A binder for this HTH arsR-type domain-containing protein, from unclassified Chloroflexota, faced a problem of shape and solvation. The site spread hydrophobic side chains across several helices, with polar and charged groups among them. A partner had to cover the greasy surface closely without stripping water from polar groups that it could not pair.

The target sequence was: MSDLPLEQAEQIAQIFAALGDPTRARIVYLLTQDEHSVNVLAEIAGVSASAVSHHLARLRDVRLVKARRRGNQVFYSVDDEHVSTLYRQVLHHLAHLKESLPEISPDETSQIEPEKVNDPR

The starting design, a minibinder of 70 residues, was: SDKEEILRILAEEAARFFKILAKITGVKLNKEEIEEGARFIAESIAKELGLDDEDLEELYEIALEELESS

Computed backbone of the complex, before any changes:
Amino acid sequence: MSDLPLEQAEQIAQIFAALGDPTRARIVYLLTQDEHSVNVLAEIAGVSASAVSHHLARLRDVRLVKARRRGNQVFYSVDDEHVSTLYRQVLHHLAHLKESLPEISPDETSQIEPEKVNDPR
Amino acid sequence: SDKEEILRILAEEAARFFKILAKITGVKLNKEEIEEGARFIAESIAKELGLDDEDLEELYEIALEELESS
């Protein structure tokens, strides 16, 4: 195993550690969907604007989010595509599971279980 | 060793993140979903880092334990 994959693994682990807080994970989730200001994030996440600002600072430190100026307003978004890809992969898997329950699932009959087939190797 | 520790931390943190997203989106993880989630986590990490099947299996066991820890 090369040393480069281990350094990448450490960086990825730091990203997951920063997302190990439900509020920070939710903030990033919202930002994968669209740019938002601090006030909008605070309203949606149900915490103060000061708390959101602290979370965003920590998320910027690990390069999960970035600030972008548009005219006189500041909006936050995910730092780059790999963050959105991470969320999308997990959410896609979870959405497949949710098709059997009415949280936001459209239809429970669309899944065919079980598809776990172990190949002899 | 440093490799074994890094892989363990990575699998545990990825599984924790998976649980948080499940909670945020209202998905309850039953036994089969926990096993499927652990496999998804291990395969995704192994593919991303170019790990072999032995490392993949170890990642799976660690992720499974974390997902099962409620």

Two binder helices, joined by a loop, lay against the site. Each variant was made from the parent sequence, meaning the best design up to that point, and was compared with it. All structures and binding effects described here were computed, and none was tested by experiment.

The first variant combined Val27Tyr in the loop with Phe40Thr in the second helix. The valine had touched target Leu94 and Lys98, and the phenylalanine target Gln89, Val90 and His93. The result was expected to be a much weaker binder. Tyr27 lay against target Leu97 and Lys98, while Thr40 only grazed Gln89 and His93. Lost hydrophobic cover was a likely cause, although neither swap could be blamed alone.

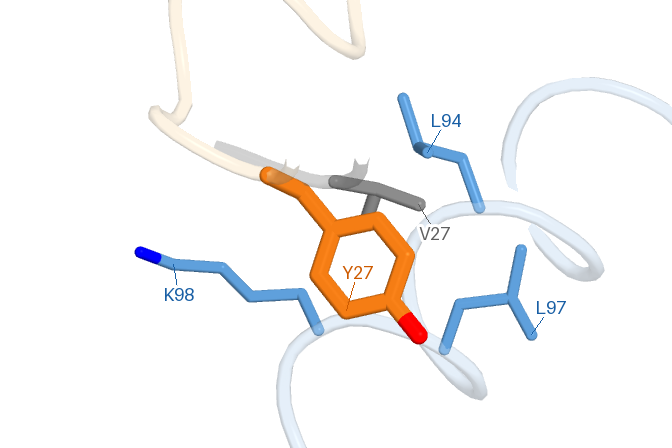
Val27Tyr is shown with the old side chain in gray, the new one in orange, and target Leu94, Leu97 and Lys98 in blue. Only one of the repeated predictions is pictured each time, with dashes for its possible hydrogen bonds; the description keeps to bonds found in a majority of the models.

Ile24Phe changed a residue near the end of the first helix that rested on target Ala25, Arg26 and Tyr29. This variant was expected to be a stronger binder and became the parent sequence. The ring kept Ala25 and Arg26 but left Tyr29, and binder Ile20 gained contact with target Asp21. A flat aromatic face may have suited the alanine and arginine better than a branched chain did.

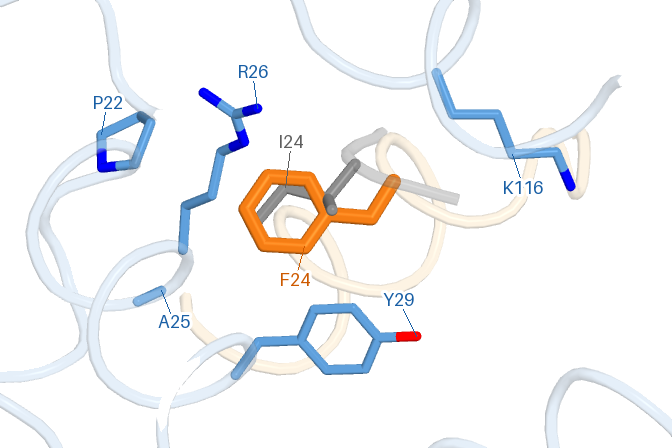
Ile24Phe is shown with target Pro22, Ala25, Arg26 and Tyr29.

Arg16Met, Phe17Met, Lys23Gln and Phe40Ser came together. Arg16 had met target Gly20, Phe17 had nestled among target Phe16, Leu19, Leu86, Tyr87 and Val90, Phe40 had lain by target His93, and Lys23 had no steady partner. A much weaker binder was expected. The variant could not be placed reliably on the target, plausibly because both aromatic rings had gone.

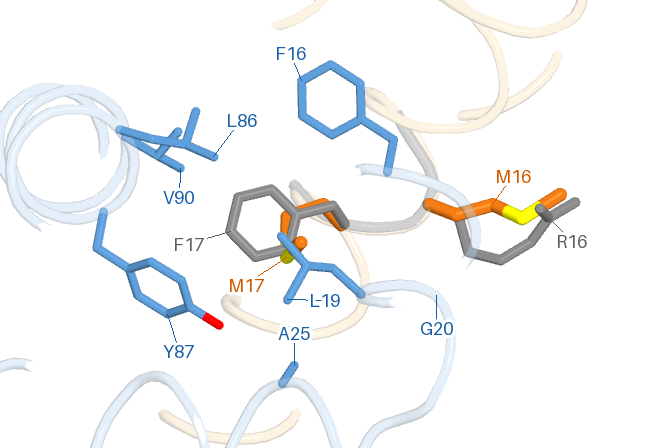
Phe17Met and Arg16Met are overlaid on the parent pose, near target Phe16, Leu19, Gly20 and Tyr87.

Gly37Leu added a side chain where the second helix had only brushed target His93. The variant was expected to bind about as well as the parent sequence and was not kept. The leucine reached target Leu97 and the binder shifted, its Glu33 leaving Leu97 for a salt bridge with target Lys98. Losses at target His93 and Leu94 may have offset the gains.

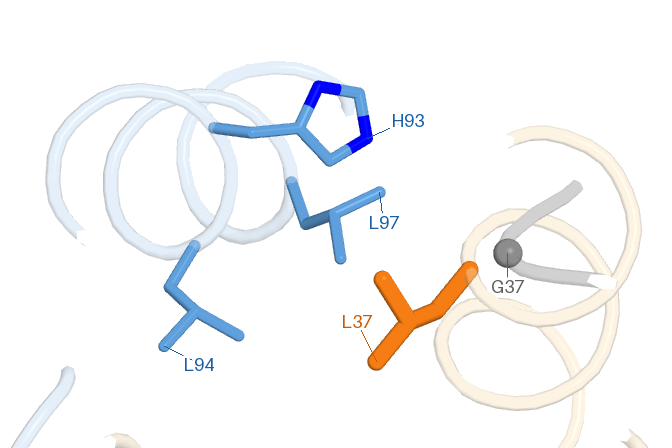
Gly37Leu is shown with target His93, Leu94 and Leu97.

Next door, Glu36His replaced a glutamate that lay against target Leu97. Neither a stronger nor a weaker binder was expected, and the parent sequence stood. The histidine merely skimmed target His93 and Leu97, suggesting that it buried little surface.

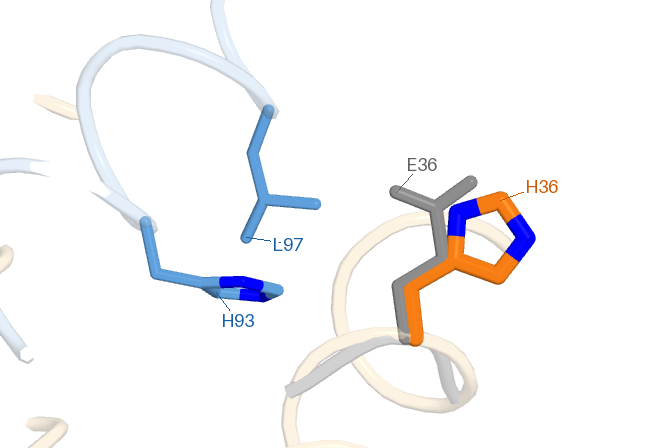
Glu36His is shown with target His93 and Leu97.

Lys3His and Phe18Tyr both altered the first helix, where the lysine had touched target Leu4 and the phenylalanine target Val90, His93 and Leu94. Together they gave what was expected to be a stronger binder, and both were carried forward. Each new residue kept the old contacts, and Tyr18 added a hydrogen bond to target His93. Pairing that imidazole while preserving the ring's fit was the likelier source of the gain, though the swaps were never separated.

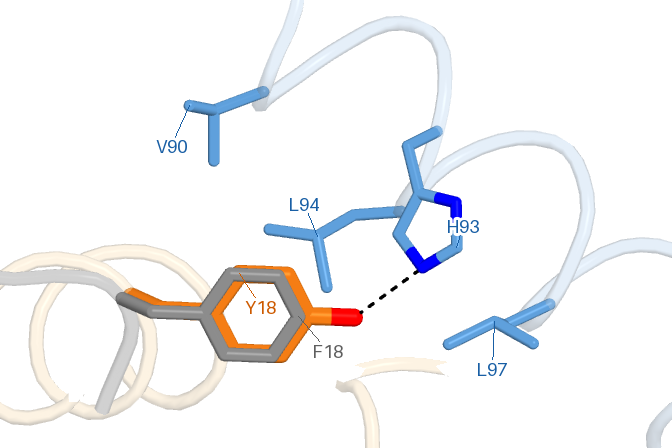
Phe18Tyr is shown with target Val90, His93, Leu94 and Leu97.

Leu7Val, Leu10Trp, Ala22Ser and Thr25Ser ran along the same helix. The old residues had, respectively, grazed target Leu4, covered Ile12 and Ala13, touched Leu94, and made a backbone hydrogen bond to Lys98. This combination was expected to be a far weaker binder. The pose shifted, Trp10 met target Ile12 and Phe16, and the bond to Lys98 disappeared. The bulky indole may have displaced the helix while the other swaps reduced its hydrophobic surface.

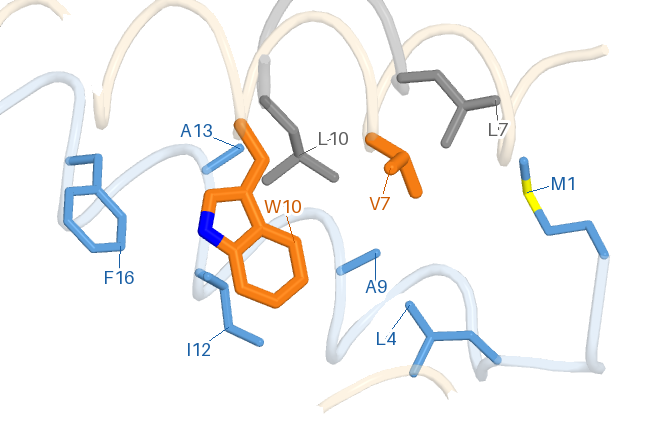
Leu10Trp and Leu7Val are shown with target Leu4, Ile12, Ala13 and Phe16.

Gly37Leu was then tried in the updated parent sequence, whose glycine still brushed target His93. This time it was expected to make a weaker binder. The leucine again reached target Leu97, but binder Val27 lost target Leu94 and binder Phe40 lost target Val90. With Tyr18 now in the binder, there may have been less room for added bulk.

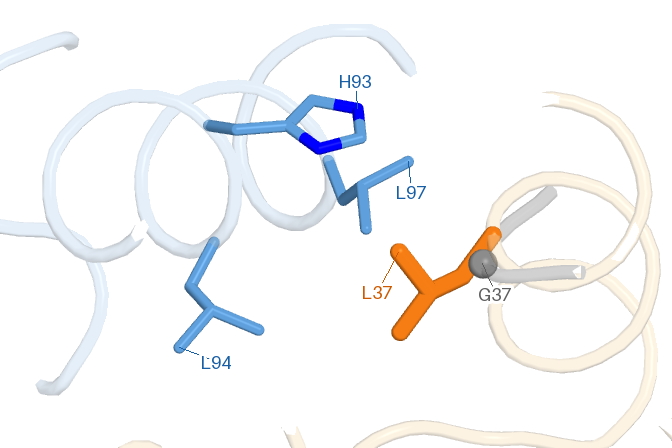
Gly37Leu is shown beside target His93, Leu94 and Leu97.

Lys28Arg changed a loop residue with no steady target contact, and its companion Glu48Leu one that lightly touched target Gln8 and Ile12. The pair was expected to yield a comparable binder and was not retained. Arg28 remained free, while Leu48 settled against target Ile12, perhaps at too exposed an edge to matter.

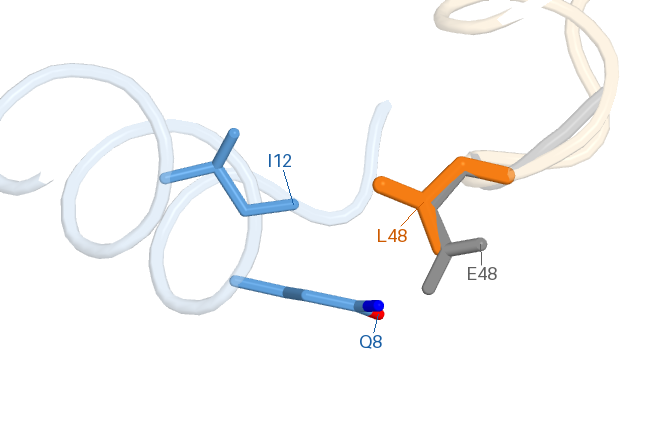
Glu48Leu is shown with target Gln8 and Ile12.

Phe40Ala removed the ring that covered target Val90 and His93. A weaker binder was expected from this single swap. Alanine still touched His93 but fell short of Val90, which suggested that the ring contributed by shielding this hydrophobic spot.

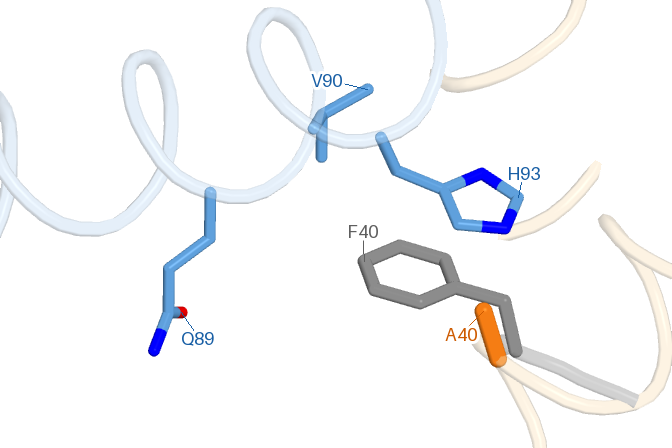
Phe40Ala is shown with target Gln89, Val90 and His93.

Another variant joined Glu13Asp, Arg16Asn, Lys28Trp and Phe40Leu. Glu13 had lain on target Phe16 and Ala17, Arg16 on target Gly20, and Phe40 on target Val90 and His93, with Lys28 free. It was expected to be a weaker binder. In a shifted pose, Asn16 hydrogen-bonded to the backbone of target Gly20, but Asp13 lost target Ala17 and Leu40 traded target Val90 for Gln89. Shorter side chains probably cost more than the new bond repaid.

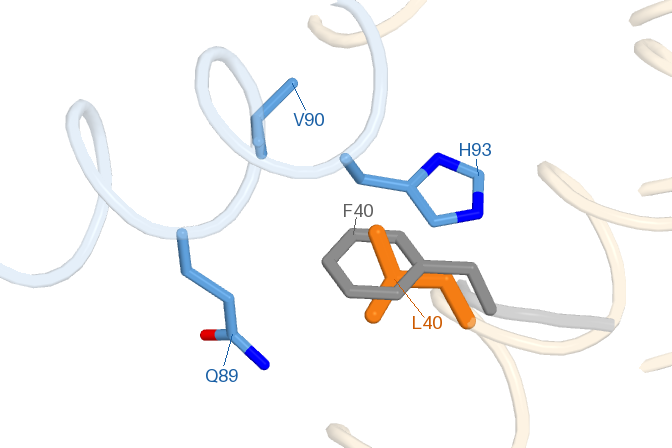
Phe40Leu is shown with target Gln89, Val90 and His93.

Ala14Leu, Phe17Trp, Lys28Asn and Leu49His followed. Ala14 had faced target Phe16, Phe17 had filled the adjoining hydrophobic pocket, and Leu49 had covered target Pro5, Gln8, Ala9 and Ile12, while Lys28 had no partner. The expectation was a much weaker binder, and no dependable pose emerged. Crowding around target Phe16 and a polar ring at binder position 49 were both possible causes.

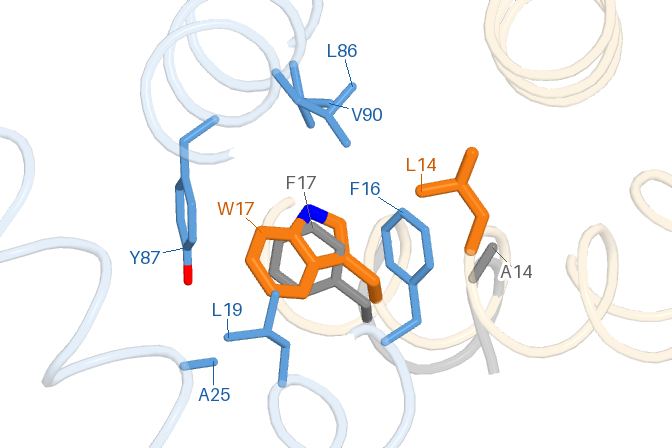
Phe17Trp and Ala14Leu are shown with target Phe16, Leu19, Leu86 and Tyr87.

Glu13Arg, Leu21Met, Phe24Asn and Leu49Arg spanned the interface. On the target, the old residues had respectively met Phe16 and Ala17; Tyr87, Val90 and Leu91; Ala25 and Arg26; and the patch around Ala9. This variant was expected to be a far weaker binder. Its position on the target was uncertain, probably in part because polar groups had replaced hydrophobic ones at binder positions 24 and 49.

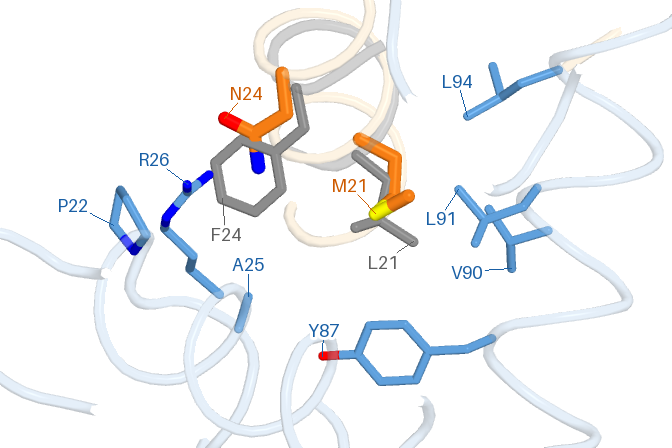
Leu21Met and Phe24Asn are overlaid on the parent pose, near target Ala25, Arg26, Tyr87 and Val90.

Leu10Met, Glu33Ala, Glu36His and Ser44Tyr were made together. Leu10 had touched target Ile12 and Ala13, both glutamates had touched target Leu97, and Ser44 had no lasting contact. Expected to be a stronger binder, this variant became the parent sequence. Met10 extended its reach to target Ala9, Tyr44 bridged target Phe16 and Leu86, His36 lay on target Leu97, and Ala33 made only glancing contact. The surface newly covered by Tyr44 and Met10 offered a plausible explanation, but neither swap was tested alone.

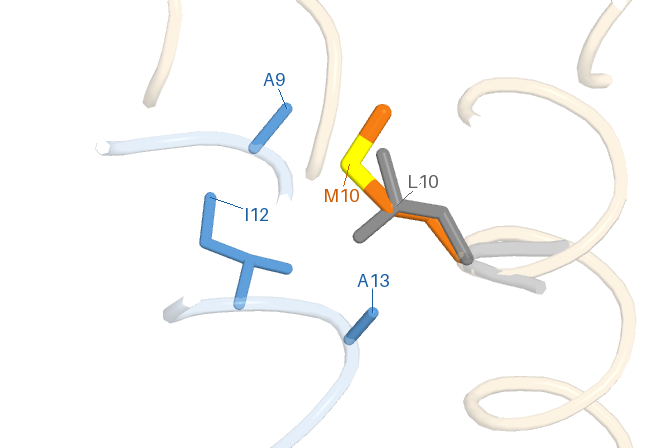
Leu10Met is shown with target Ala9, Ile12 and Ala13.

Glu13Leu, Ile20Glu, Leu49Trp and Leu51Thr came next. Glu13 had rested on target Phe16 and Ala17, Ile20 on target Gly20, Asp21 and Pro22, Leu49 on the patch around target Ala9, and Leu51 on target Leu4. They were expected to produce a much weaker binder. Leu13 kept the old partners, but Glu20 held only target Pro22, Trp49 met just target Leu4 and Ala9, and Thr51 lost contact. Repulsion from target Asp21 and a poorly fitting indole may both have contributed.

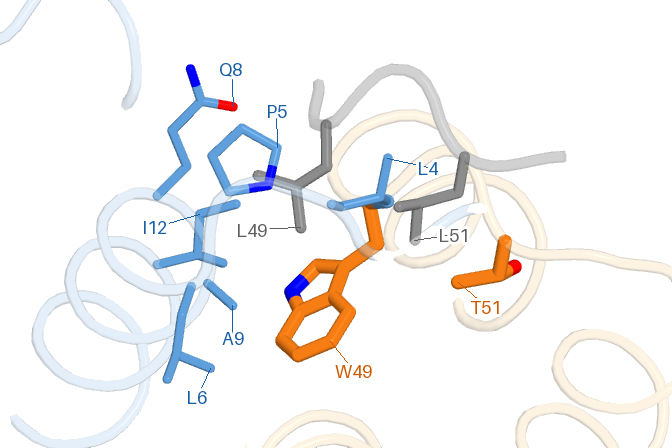
Leu49Trp and Leu51Thr are shown with target Leu4, Pro5, Gln8, Ala9 and Ile12.

Ile6Phe enlarged a first-helix residue set among target Leu4, Leu6, Ala9 and Glu10. The variant was expected to be a weaker binder. The ring kept all those neighbors, and although the distant binder Phe24 lost target Pro22, the contacts gave no clear explanation.

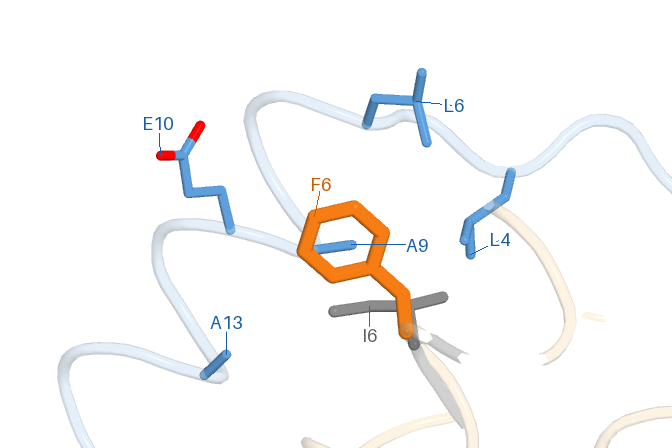
Ile6Phe is shown with target Leu4, Leu6, Ala9 and Glu10.

Ala14Glu and Phe17Arg were combined with Ile45Leu and Glu48Asp. Ala14 and Phe17 had pressed into the hydrophobic region around target Phe16, whereas Ile45 and Glu48 had only grazed target Phe16 and Ile12, respectively. A far weaker binder was expected, with no well-defined bound arrangement. The cost of burying charges at binder positions 14 and 17 was the likeliest reason.

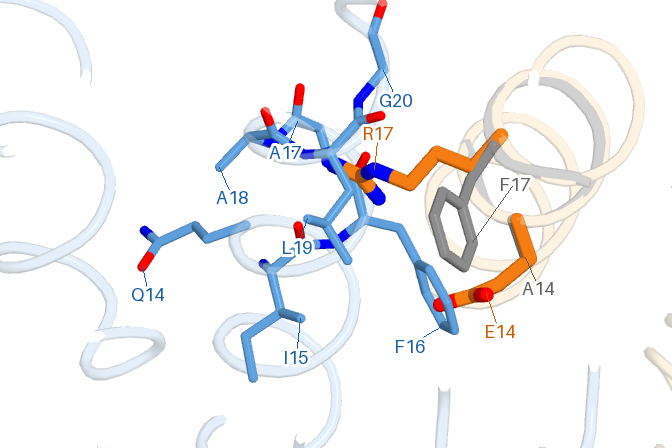
Phe17Arg and Ala14Glu are overlaid on the parent pose, near target Phe16, Ala17, Leu19 and Gly20.

Ala22Phe put a ring where a first-helix methyl group had lightly touched target Leu94. This was expected to give a weaker binder. Binder Phe22 and Thr25 now lay against Leu94, but binder Val27 lost it, so the ring may have disturbed an existing fit.

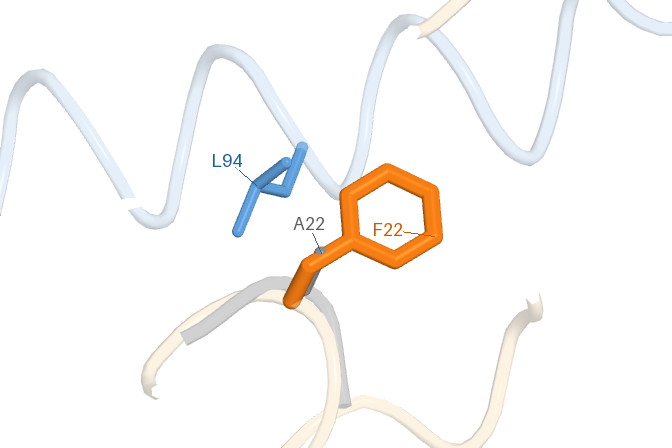
Ala22Phe is shown with target Leu94.

Leu21Val shortened the neighboring residue, which had covered target Tyr87 and Val90. An about equally strong binder was expected, and the parent sequence was retained. Valine kept target Val90 and exchanged Tyr87 for Leu94, apparently an even trade of hydrophobic contacts.

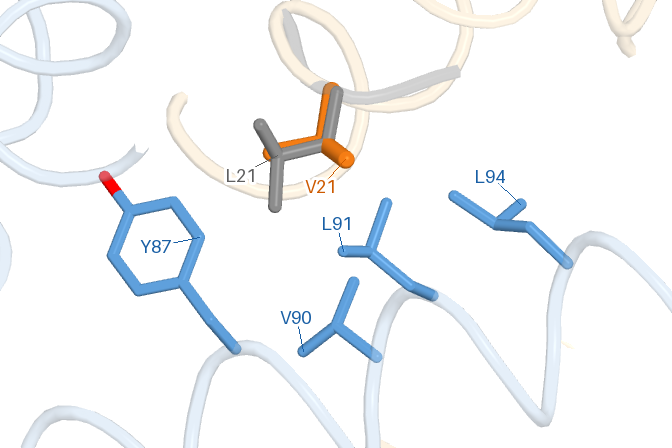
Leu21Val is shown with target Tyr87, Val90, Leu91 and Leu94.

The best design overall carried Lys3His, Leu10Met, Phe18Tyr, Ile24Phe, Glu33Ala, Glu36His and Ser44Tyr. It was expected to be a much stronger binder than the starting design, and its interface was modeled with confidence.

Its sequence was: SDHEEILRIMAEEAARFYKILAKFTGVKLNKEAIEHGARFIAEYIAKELGLDDEDLEELYEIALEELESS

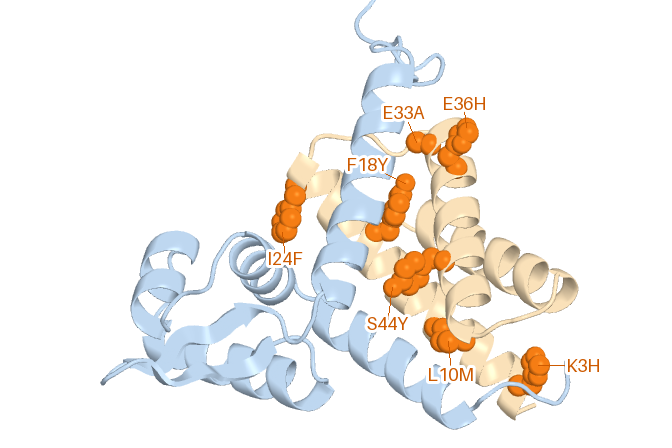
The final complex is shown with the target in pale blue, the binder in pale orange, and side chains that differ from the start as orange spheres.

For this target, the predictions favored a closely fitted hydrophobic face rich in aromatic rings. At its center, binder Phe17 sat among target Phe16, Leu19, Leu86 and Tyr87, with a small Ala14 and an aromatic Tyr44 nearby. Swaps made singly supported phenylalanine at binder position 24, against target Ala25 and Arg26, and at position 40, over target Val90 and His93. Binder position 18 appeared to suit a ring that could also hydrogen-bond to that histidine. Toward the target's amino terminus, the favored binder side chains were nonaromatic and hydrophobic, as in Ile6, Met10 and Leu49.

The predictions tolerated valine at binder position 21, histidine at 36, and arginine at 28 together with leucine at 48. They disfavored shrinking position 40 and adding bulk at 6, at 22 or, in the later parent sequence, at 37. On the less direct evidence of combined swaps, they also argued against tryptophan at 10, 17 or 49 and against charged or polar side chains at 14, 17, 20, 24 or 49.